# Shaping a nanobody against a Macrococcus spore coat protein

The target, a Macrococcus spore coat protein or possibly one domain of it: MRLIKVNQCYTYKTYGRLSDWELLNKFNPYLISSKIAMLEEQIESMYGLNVSHSESTVYGFMSVSYPLDKLAIWIIEQKDALERYRKKSSHHMQLLKQVMATYSPKEQQQIKRYMRSQGTYRPAEVVERLQVDLYQLVQNERVERNRQRENARQRARNEHVTMIKLSRQVTTV

The starting binder, a nanobody of 115 residues: QVQLVESGGGLVQAGGSLRLSCAASGFRVRFNDMYWYRQAPGKEREWVAAIRYDGGSTEYADSVKGRFTISRDNAKNTVYLQMNSLKPEDTAVYYCYVEYVGDYWGQGTQVTVSA

Structure prediction before any mutation:
Amino acid sequence: MRLIKVNQCYTYKTYGRLSDWELLNKFNPYLISSKIAMLEEQIESMYGLNVSHSESTVYGFMSVSYPLDKLAIWIIEQKDALERYRKKSSHHMQLLKQVMATYSPKEQQQIKRYMRSQGTYRPAEVVERLQVDLYQLVQNERVERNRQRENARQRARNEHVTMIKLSRQVTTV
Amino acid sequence: QVQLVESGGGLVQAGGSLRLSCAASGFRVRFNDMYWYRQAPGKEREWVAAIRYDGGSTEYADSVKGRFTISRDNAKNTVYLQMNSLKPEDTAVYYCYVEYVGDYWGQGTQVTVSA
């Protein structure tokens, strides 16, 4: 199916597919789980850090410290990064779930094995189908977001015009 | 690899108390919402309690509110359910649950409350 935008209407200009890299890095539950676990362990280790201690060096005595305010800022920043990654990854997993629901149990197992193996096992027929189907779902979401943004701009313009009309009605007797 | 292992179930008299534990691995309890569910024979699995990761706020089903307390020990990576004033209708298999990257359930621990 092809959509081409004409004035205010959408049509696709080209068909595309996701790359293996995108599937294995953005839509792979095994890699996503591993990355989240790594981030969690990194942040967890920060809760146990000493904020200061002294070391002897050849040049004398040095204080090696991690100020509590800098540690707190680092933890907050890392937690924010973790939350952004979790939100984005959760959305990608929802899209993958939607697409895979239309596949047979055998095909779903082939995709899981592809993902778990980081692409070493590659069932070409089903992977190539997934690359196209998932791309279409991603593109449909992007088209819908653009439509919603345009509707929001139109509502804001309409509310502005309504406010002007109401202001004129109040001032004209 | 995400795993949840429940323990602490058993047989207890009505009015008694039990403390359930859920040992987690493959993720950090500190950064994930954790849940307890239960399933009585012949019934659907029902939500019992939740503890949120950010701030640790807790929520309870109406049937257990005031009697059960969910808590966690982030250092031990463990979630607890303190069950007080137990009633025969609390008899069920209790499950620990996390929505991490997918749905993960423990194997469950049996709680039996005798009249």
């Amino acid at each position: 199916m092809r959509l081409i935008k004409v004035n205010q209407c959408y049509t696709y200009k080209t068909y595309g597919r996701l790359s293996d890299w995108e599937l294995l890095n953005k839509f792979n539950p095994y890699l996503i789980s591993s990355k989240i676990a790594m981030l969690e362990e990194q942040i967890e280790s920060m809760y146990g850090l000493n904020v200061s201690h002294s070391e002897s060096t050849v040049y004398g005595f040095m204080s090696v410290s991690y100020p509590l305010d800098k540690l707190a800022i680092w933890i907050i920043e890392q937690k924010d990064a973790l939350e952004r990654y979790r939100k984005k990854s959760s959305h990608h997993m929802q899209l993958l779930k939607q697409v895979m629901a239309t596949y047979s149990p055998k095909e779903q197992q082939q995709i899981k094995r592809y993902m778990r193996s980081q692409g070493t096992y590659r069932p070409a027929e089903v992977v190539e189908r997934l690359q196209v189907d998932l791309y279409q779902l991603v593109q449909n979401e992007r088209v819908e977001r653009n439509r919603q943004r345009e509707n929001a701009r139109q509502r804001a313009r309409n509310e502005h015009v309504t406010m002007i009309k109401l202001s004129r009605q109040v001032t004209t007797v | 690899q995400v795993q949840l292992v429940e323990s602490g179930g058993g047989l207890v008299q009505a009015g008694g108390s039990l403390r359930l534990s859920c040992a987690a691995s493959g993720f950090r309890v500190r950064f994930n919402d954790m849940y307890w569910y239960r399933q009585a024979p012949g019934k659907e699995r029902e939500w019992v309690a939740a503890i949120r990761y950010d701030g640790g706020s807790t929520e309870y089903a109406d049937s257990v509110k005031g009697r059960f307390t969910i808590s966690r020990d982030n250092a031990k990576n463990t979630v607890y359910l303190q069950m007080n004033s137990l009633k025969p209708e609390d008899t069920a298999v209790y499950y620990c649950y996390v929505e991490y990257v997918g749905d993960y359930w423990g194997q469950g621990t049996q709680v039996t409350v005798s009249a």

The site is helical. It includes a hydrophobic patch around target P29, I32 and M93, an acidic stretch at E40, E41 and E44, and a mixture of charges at K79, E83 and R86. Numbering runs sequentially along each chain and follows no antibody scheme.

All structures and binding effects here are computed, and none of these binders has been made or measured. Each variant is compared with the baseline, the best design up to that point.

## The polar contacts of CDR1

Binder N32 hydrogen-bonds to target E40 and R86. Can a smaller polar residue do the job, as in N32S? The calculation strongly disfavors it, and the binder can no longer be placed reliably. Serine may be too short to bridge the two partners.

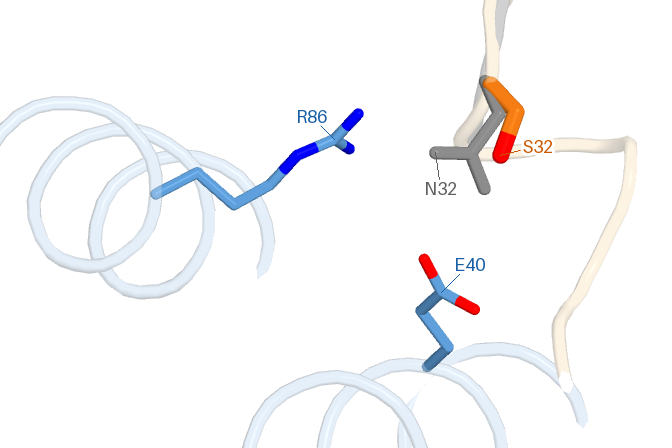
N32S laid onto the earlier pose near target E40 and R86, with the old side chain gray, the new one orange and target residues blue. These views use one predicted model apiece and draw its polar contacts as dashes; some don't hold up in repeat predictions, and the text doesn't count them.

## CDR3 against the helices

Binder V101 nestles among target P29, I32, S33 and M93. What happens when V101F brings a larger hydrophobic group? The result is a large predicted loss, with no dependable binding pose. A space that suits valine probably cannot take a phenyl ring.

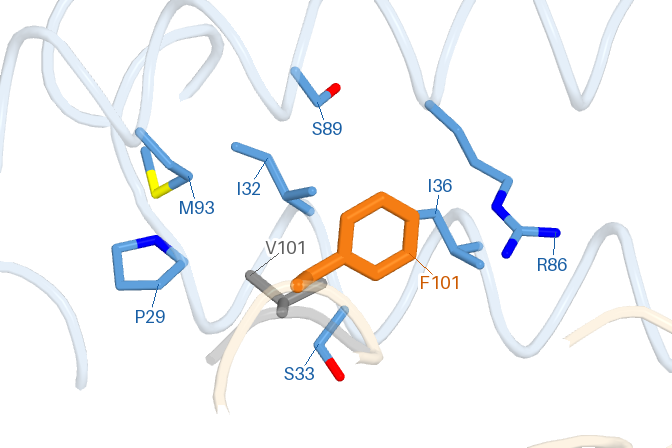
V101F overlaid on the earlier pose, with target P29, I32, S33 and M93 among the residues drawn.

Binder Y100 lies against target S33, I36 and E40 and hydrogen-bonds to the backbone of A37. Is a branched hydrocarbon enough here, as in Y100L? The edit is expected to hurt, and the pose becomes uncertain. Leucine lacks both the flat ring and the hydroxyl, and either could matter.

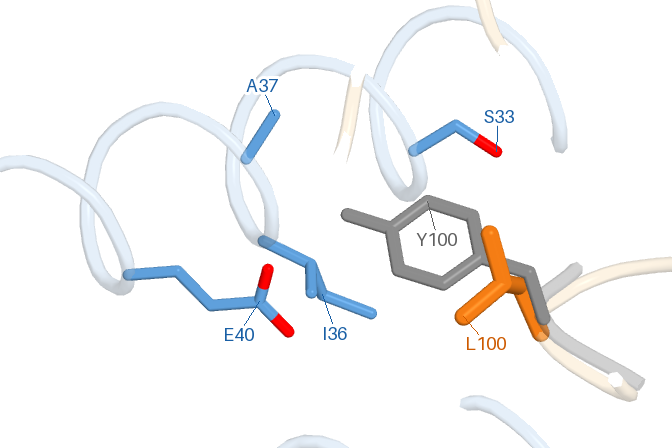
Y100L beside target S33, I36, A37 and E40.

How does Y100M fare, putting a longer, flexible chain in place of the same tyrosine? It is expected to hurt badly, again leaving the pose unresolved. Taken with leucine, this suggests that hydrophobicity alone is not enough, though the contacts do not explain why methionine does worse.

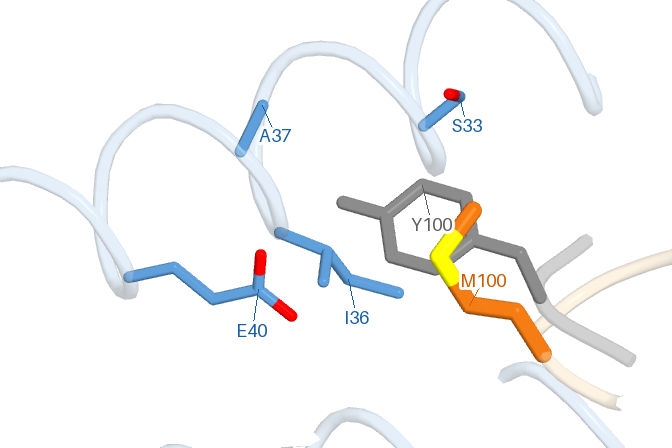
Y100M set onto the earlier pose beside target S33, I36, A37 and E40.

## CDR1 and the acidic stretch

Binder R30 rests against target E44 and Y47 and forms a salt bridge with E44. What does reversing its charge with R30D do? The predicted loss is large, and no trustworthy pose emerges. Aspartate cannot make that bridge and would probably be repelled by the glutamate.

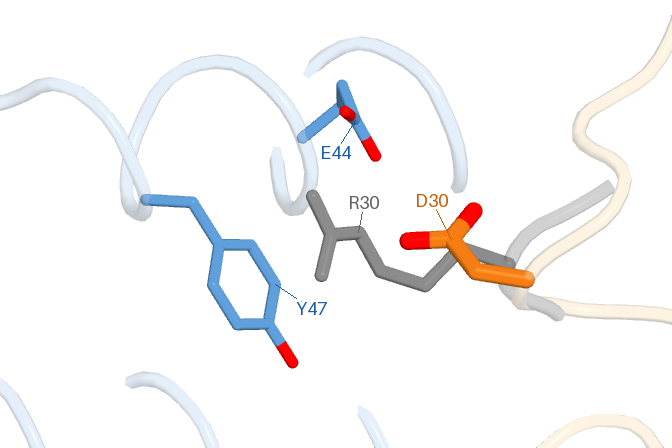
R30D overlaid on the earlier pose near target E44 and Y47.

Binder R28 runs along target E40, E41 and E44, forming salt bridges with the last two while its backbone hydrogen-bonds to E40. Can R28L serve with a nonpolar side chain? The calculation weighs heavily against it and cannot settle on a placement. Leucine likely leaves these clustered acids without a compensating charge.

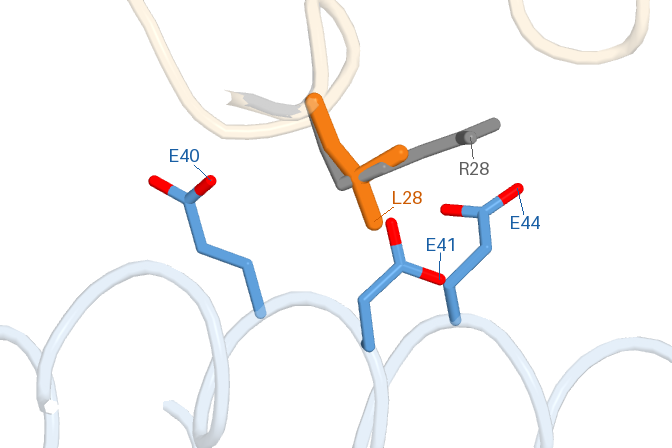
R28L laid onto the earlier pose near target E40, E41 and E44.

N32D keeps the shape of the binder asparagine that links target E40 and R86, but makes it acidic. How does that trade work out? It brings another large predicted loss and an uncertain pose. Aspartate could attract R86, but it loses the amide's hydrogen-bond donor and would probably repel E40. The starting design is still the baseline.

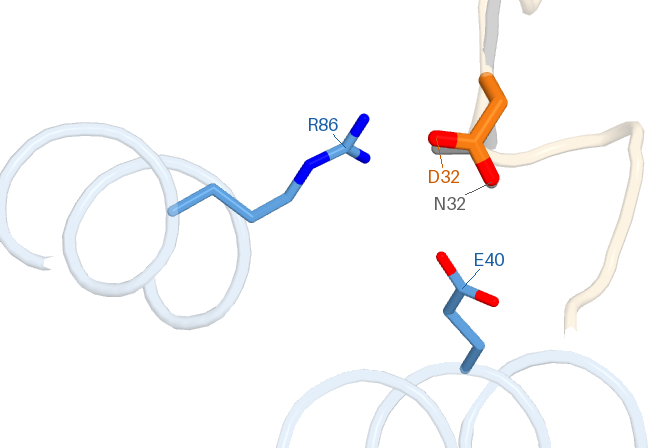
N32D superimposed on the earlier pose beside target E40 and R86.

## CDR2 and the mixed charges

Binder Y53 hydrogen-bonds to target E83. What if Y53K offers a positive charge there? The edit is expected to help, and this variant becomes the baseline. K53 forms a salt bridge with E83, and binder D54 gains one with target K79. These pairings appear to outweigh the lysine's closeness to the like-charged target R86 and the loss of binder R30's packing against target E44.

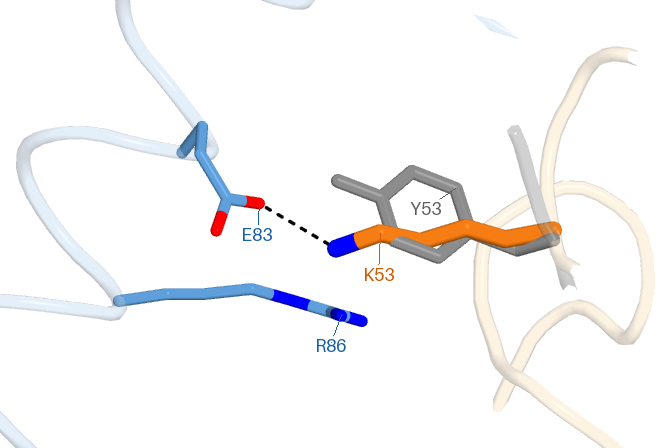
Y53K with target E83 and R86.

Binder D54 now pairs with target K79. What follows if D54K flips its charge? The predicted binding is essentially unchanged, and the baseline keeps D54. K54 makes no lasting contact with the target, so the bridge seems dispensable. By inference, the previous gain owes more to K53's own pairing.

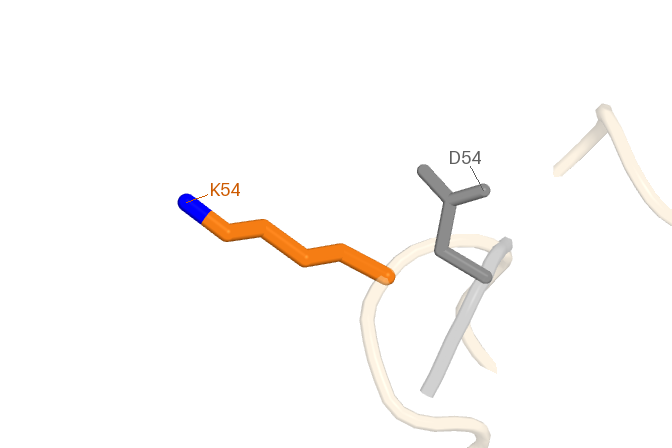
D54K, with the old binder laid onto the new pose and no target residue near enough to draw.

## The edge and middle of CDR1

Binder F27 only grazes target E40. Does F27M make a difference? It gives a predicted gain and joins Y53K in the baseline. M27 also just brushes E40, but binder Y100 gains a hydrogen bond to that glutamate. The benefit may be indirect, through a small adjustment of the loops, since the methionine's own contacts do not explain it.

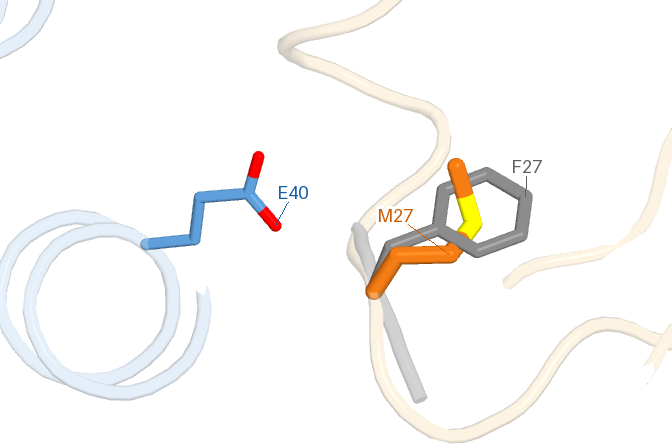
F27M near target E40.

Binder N32 still bonds to target E40 and R86. How is a large polar ring received, as in N32Y? The calculation disfavors it. Y32 keeps a hydrogen bond to E40 and leans against both partners, but no longer bonds to R86. The backbone of binder E99 and Y100 gains hydrogen bonds to target R86, and that of Y100 also to target S90.

Meanwhile, binder R28 loses its salt bridge with target E41 and its packing against E41 and E44. The ring may shift the binder at the expense of that arginine. Asparagine seems to combine the size and bonding pattern that serine, aspartate and tyrosine each miss.

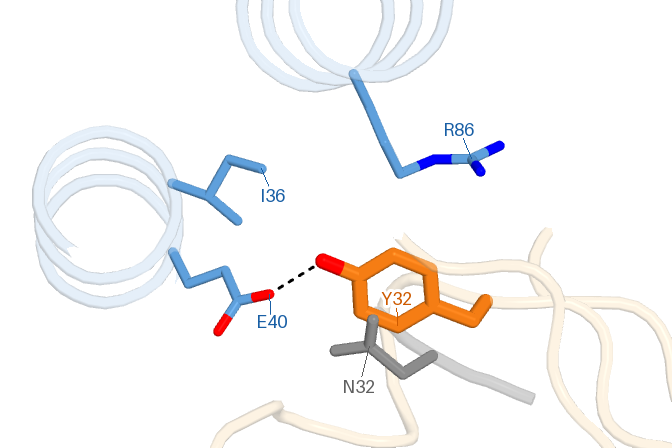
N32Y among target I36, E40 and R86.

## Size and charge across CDR1 and CDR2

What happens when D54W replaces the binder's salt bridge to target K79 with a bulky aromatic group? The calculation sees little difference, and D54 stays. W54 presses against target I43 and K79 and hydrogen-bonds to E83, while binder F31 loses a contact it has by now made with K79. The gains and losses may simply cancel.

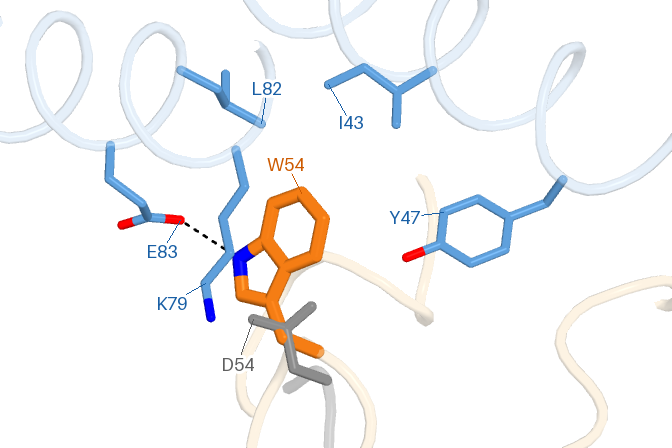
W54 from the D54W edit among target I43, Y47, K79, L82 and E83.

Binder R28 forms salt bridges with target E41 and E44. Can the polar ring of R28H stand in for it? This edit is expected to hurt. H28 keeps the backbone bond to target E40, touches all three glutamates and hydrogen-bonds to E41, but the salt bridges vanish. Histidine is mostly neutral, so this result and the leucine one both point to a need for positive charge.

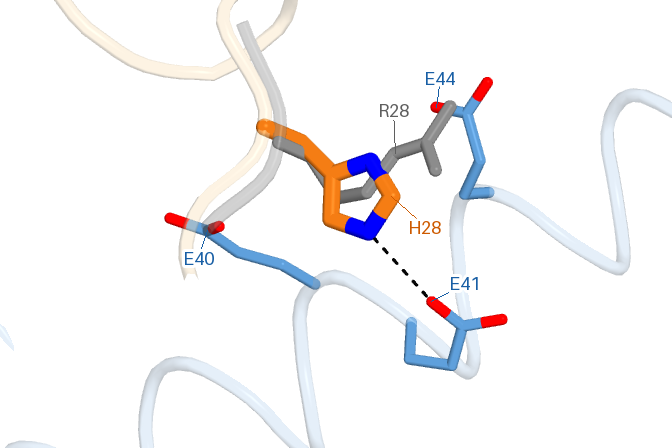
R28H alongside target E40, E41 and E44.

D54Y exchanges the binder aspartate paired with target K79 for a phenol ring. Where does that leave the design? Predicted binding stays about level, and the edit is not kept. Y54 contacts target K79 and E83 and hydrogen-bonds to E83, while binder F31 again loses touch with K79. As with tryptophan, new contacts seem to bring no net benefit here.

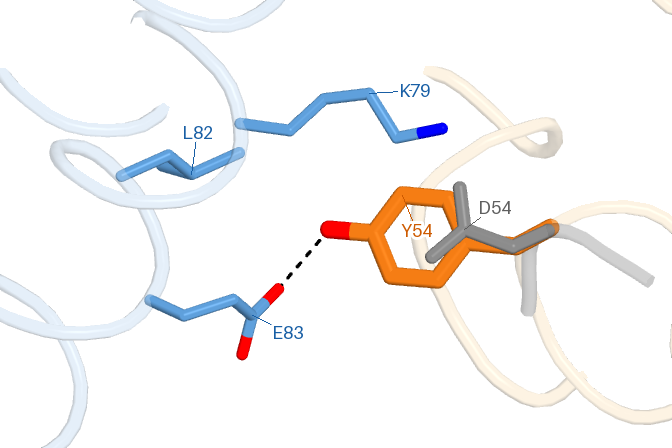
D54Y near target K79, L82 and E83.

Binder F31 sits among target E40, I43, Y47, K79 and L82, with its backbone hydrogen-bonded to R86. What does the larger ring of F31W bring? The answer is a predicted loss. Yet W31 keeps all those contacts and adds a hydrogen bond to target E44, and binder R30 regains its packing against E44. The contacts do not account for the outcome, although crowding is one possibility.

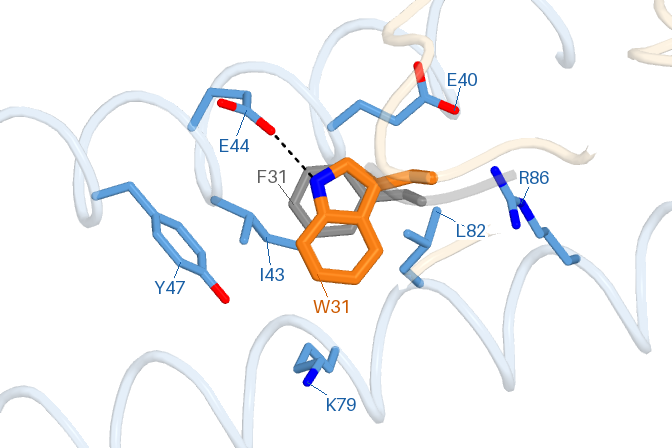
F31W surrounded by target E40, I43, E44, Y47, K79, L82 and R86.

D54E lengthens the binder acid that pairs with target K79. Does the extra reach matter? The calculation is largely indifferent, so the baseline stands. E54 keeps the salt bridge, and its result resembles those of the basic and aromatic replacements, suggesting a tolerant position.

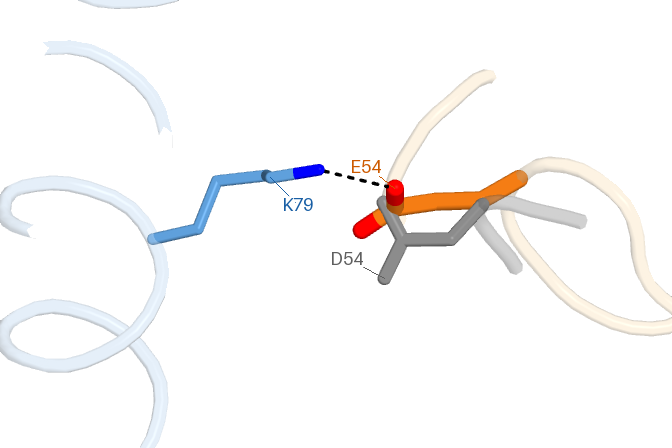
D54E with target K79.

## What this target wants

The best design carries F27M + Y53K. It is strongly favored over the start by the calculation, though its modelled interface is only moderately confident.

Its sequence: QVQLVESGGGLVQAGGSLRLSCAASGMRVRFNDMYWYRQAPGKEREWVAAIRKDGGSTEYADSVKGRFTISRDNAKNTVYLQMNSLKPEDTAVYYCYVEYVGDYWGQGTQVTVSA

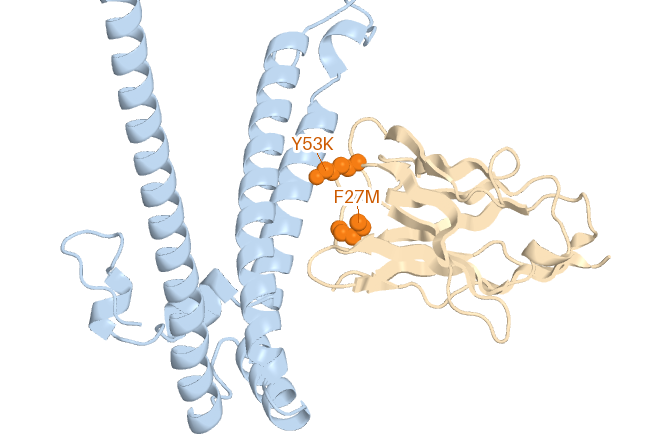
The final complex, with the target pale blue, the binder pale orange and the side chains that differ from the start as orange spheres.

In CDR1, the predictions favor arginines at binder positions 28 and 30 facing the target's acidic stretch, phenylalanine at 31 against target I43, Y47 and L82, and asparagine at 32 between target E40 and R86. Methionine is preferred to phenylalanine at 27, perhaps for indirect reasons.

In CDR2, they favor lysine at binder position 53 opposite target E83, while 54 accepts acidic, basic and aromatic side chains about equally. In CDR3, they favor tyrosine at 100 for packing and hydrogen bonding, and a compact valine at 101 in the target's hydrophobic patch.

They disfavor removing the positive charge at binder position 28, placing an acid at 30 or 32, shrinking or enlarging 32, adding bulk at 31 or 101, and replacing Y100 with a nonaromatic hydrophobic residue. Extra contacts alone do not ensure a predicted gain, and matching charge and size appears to count for more.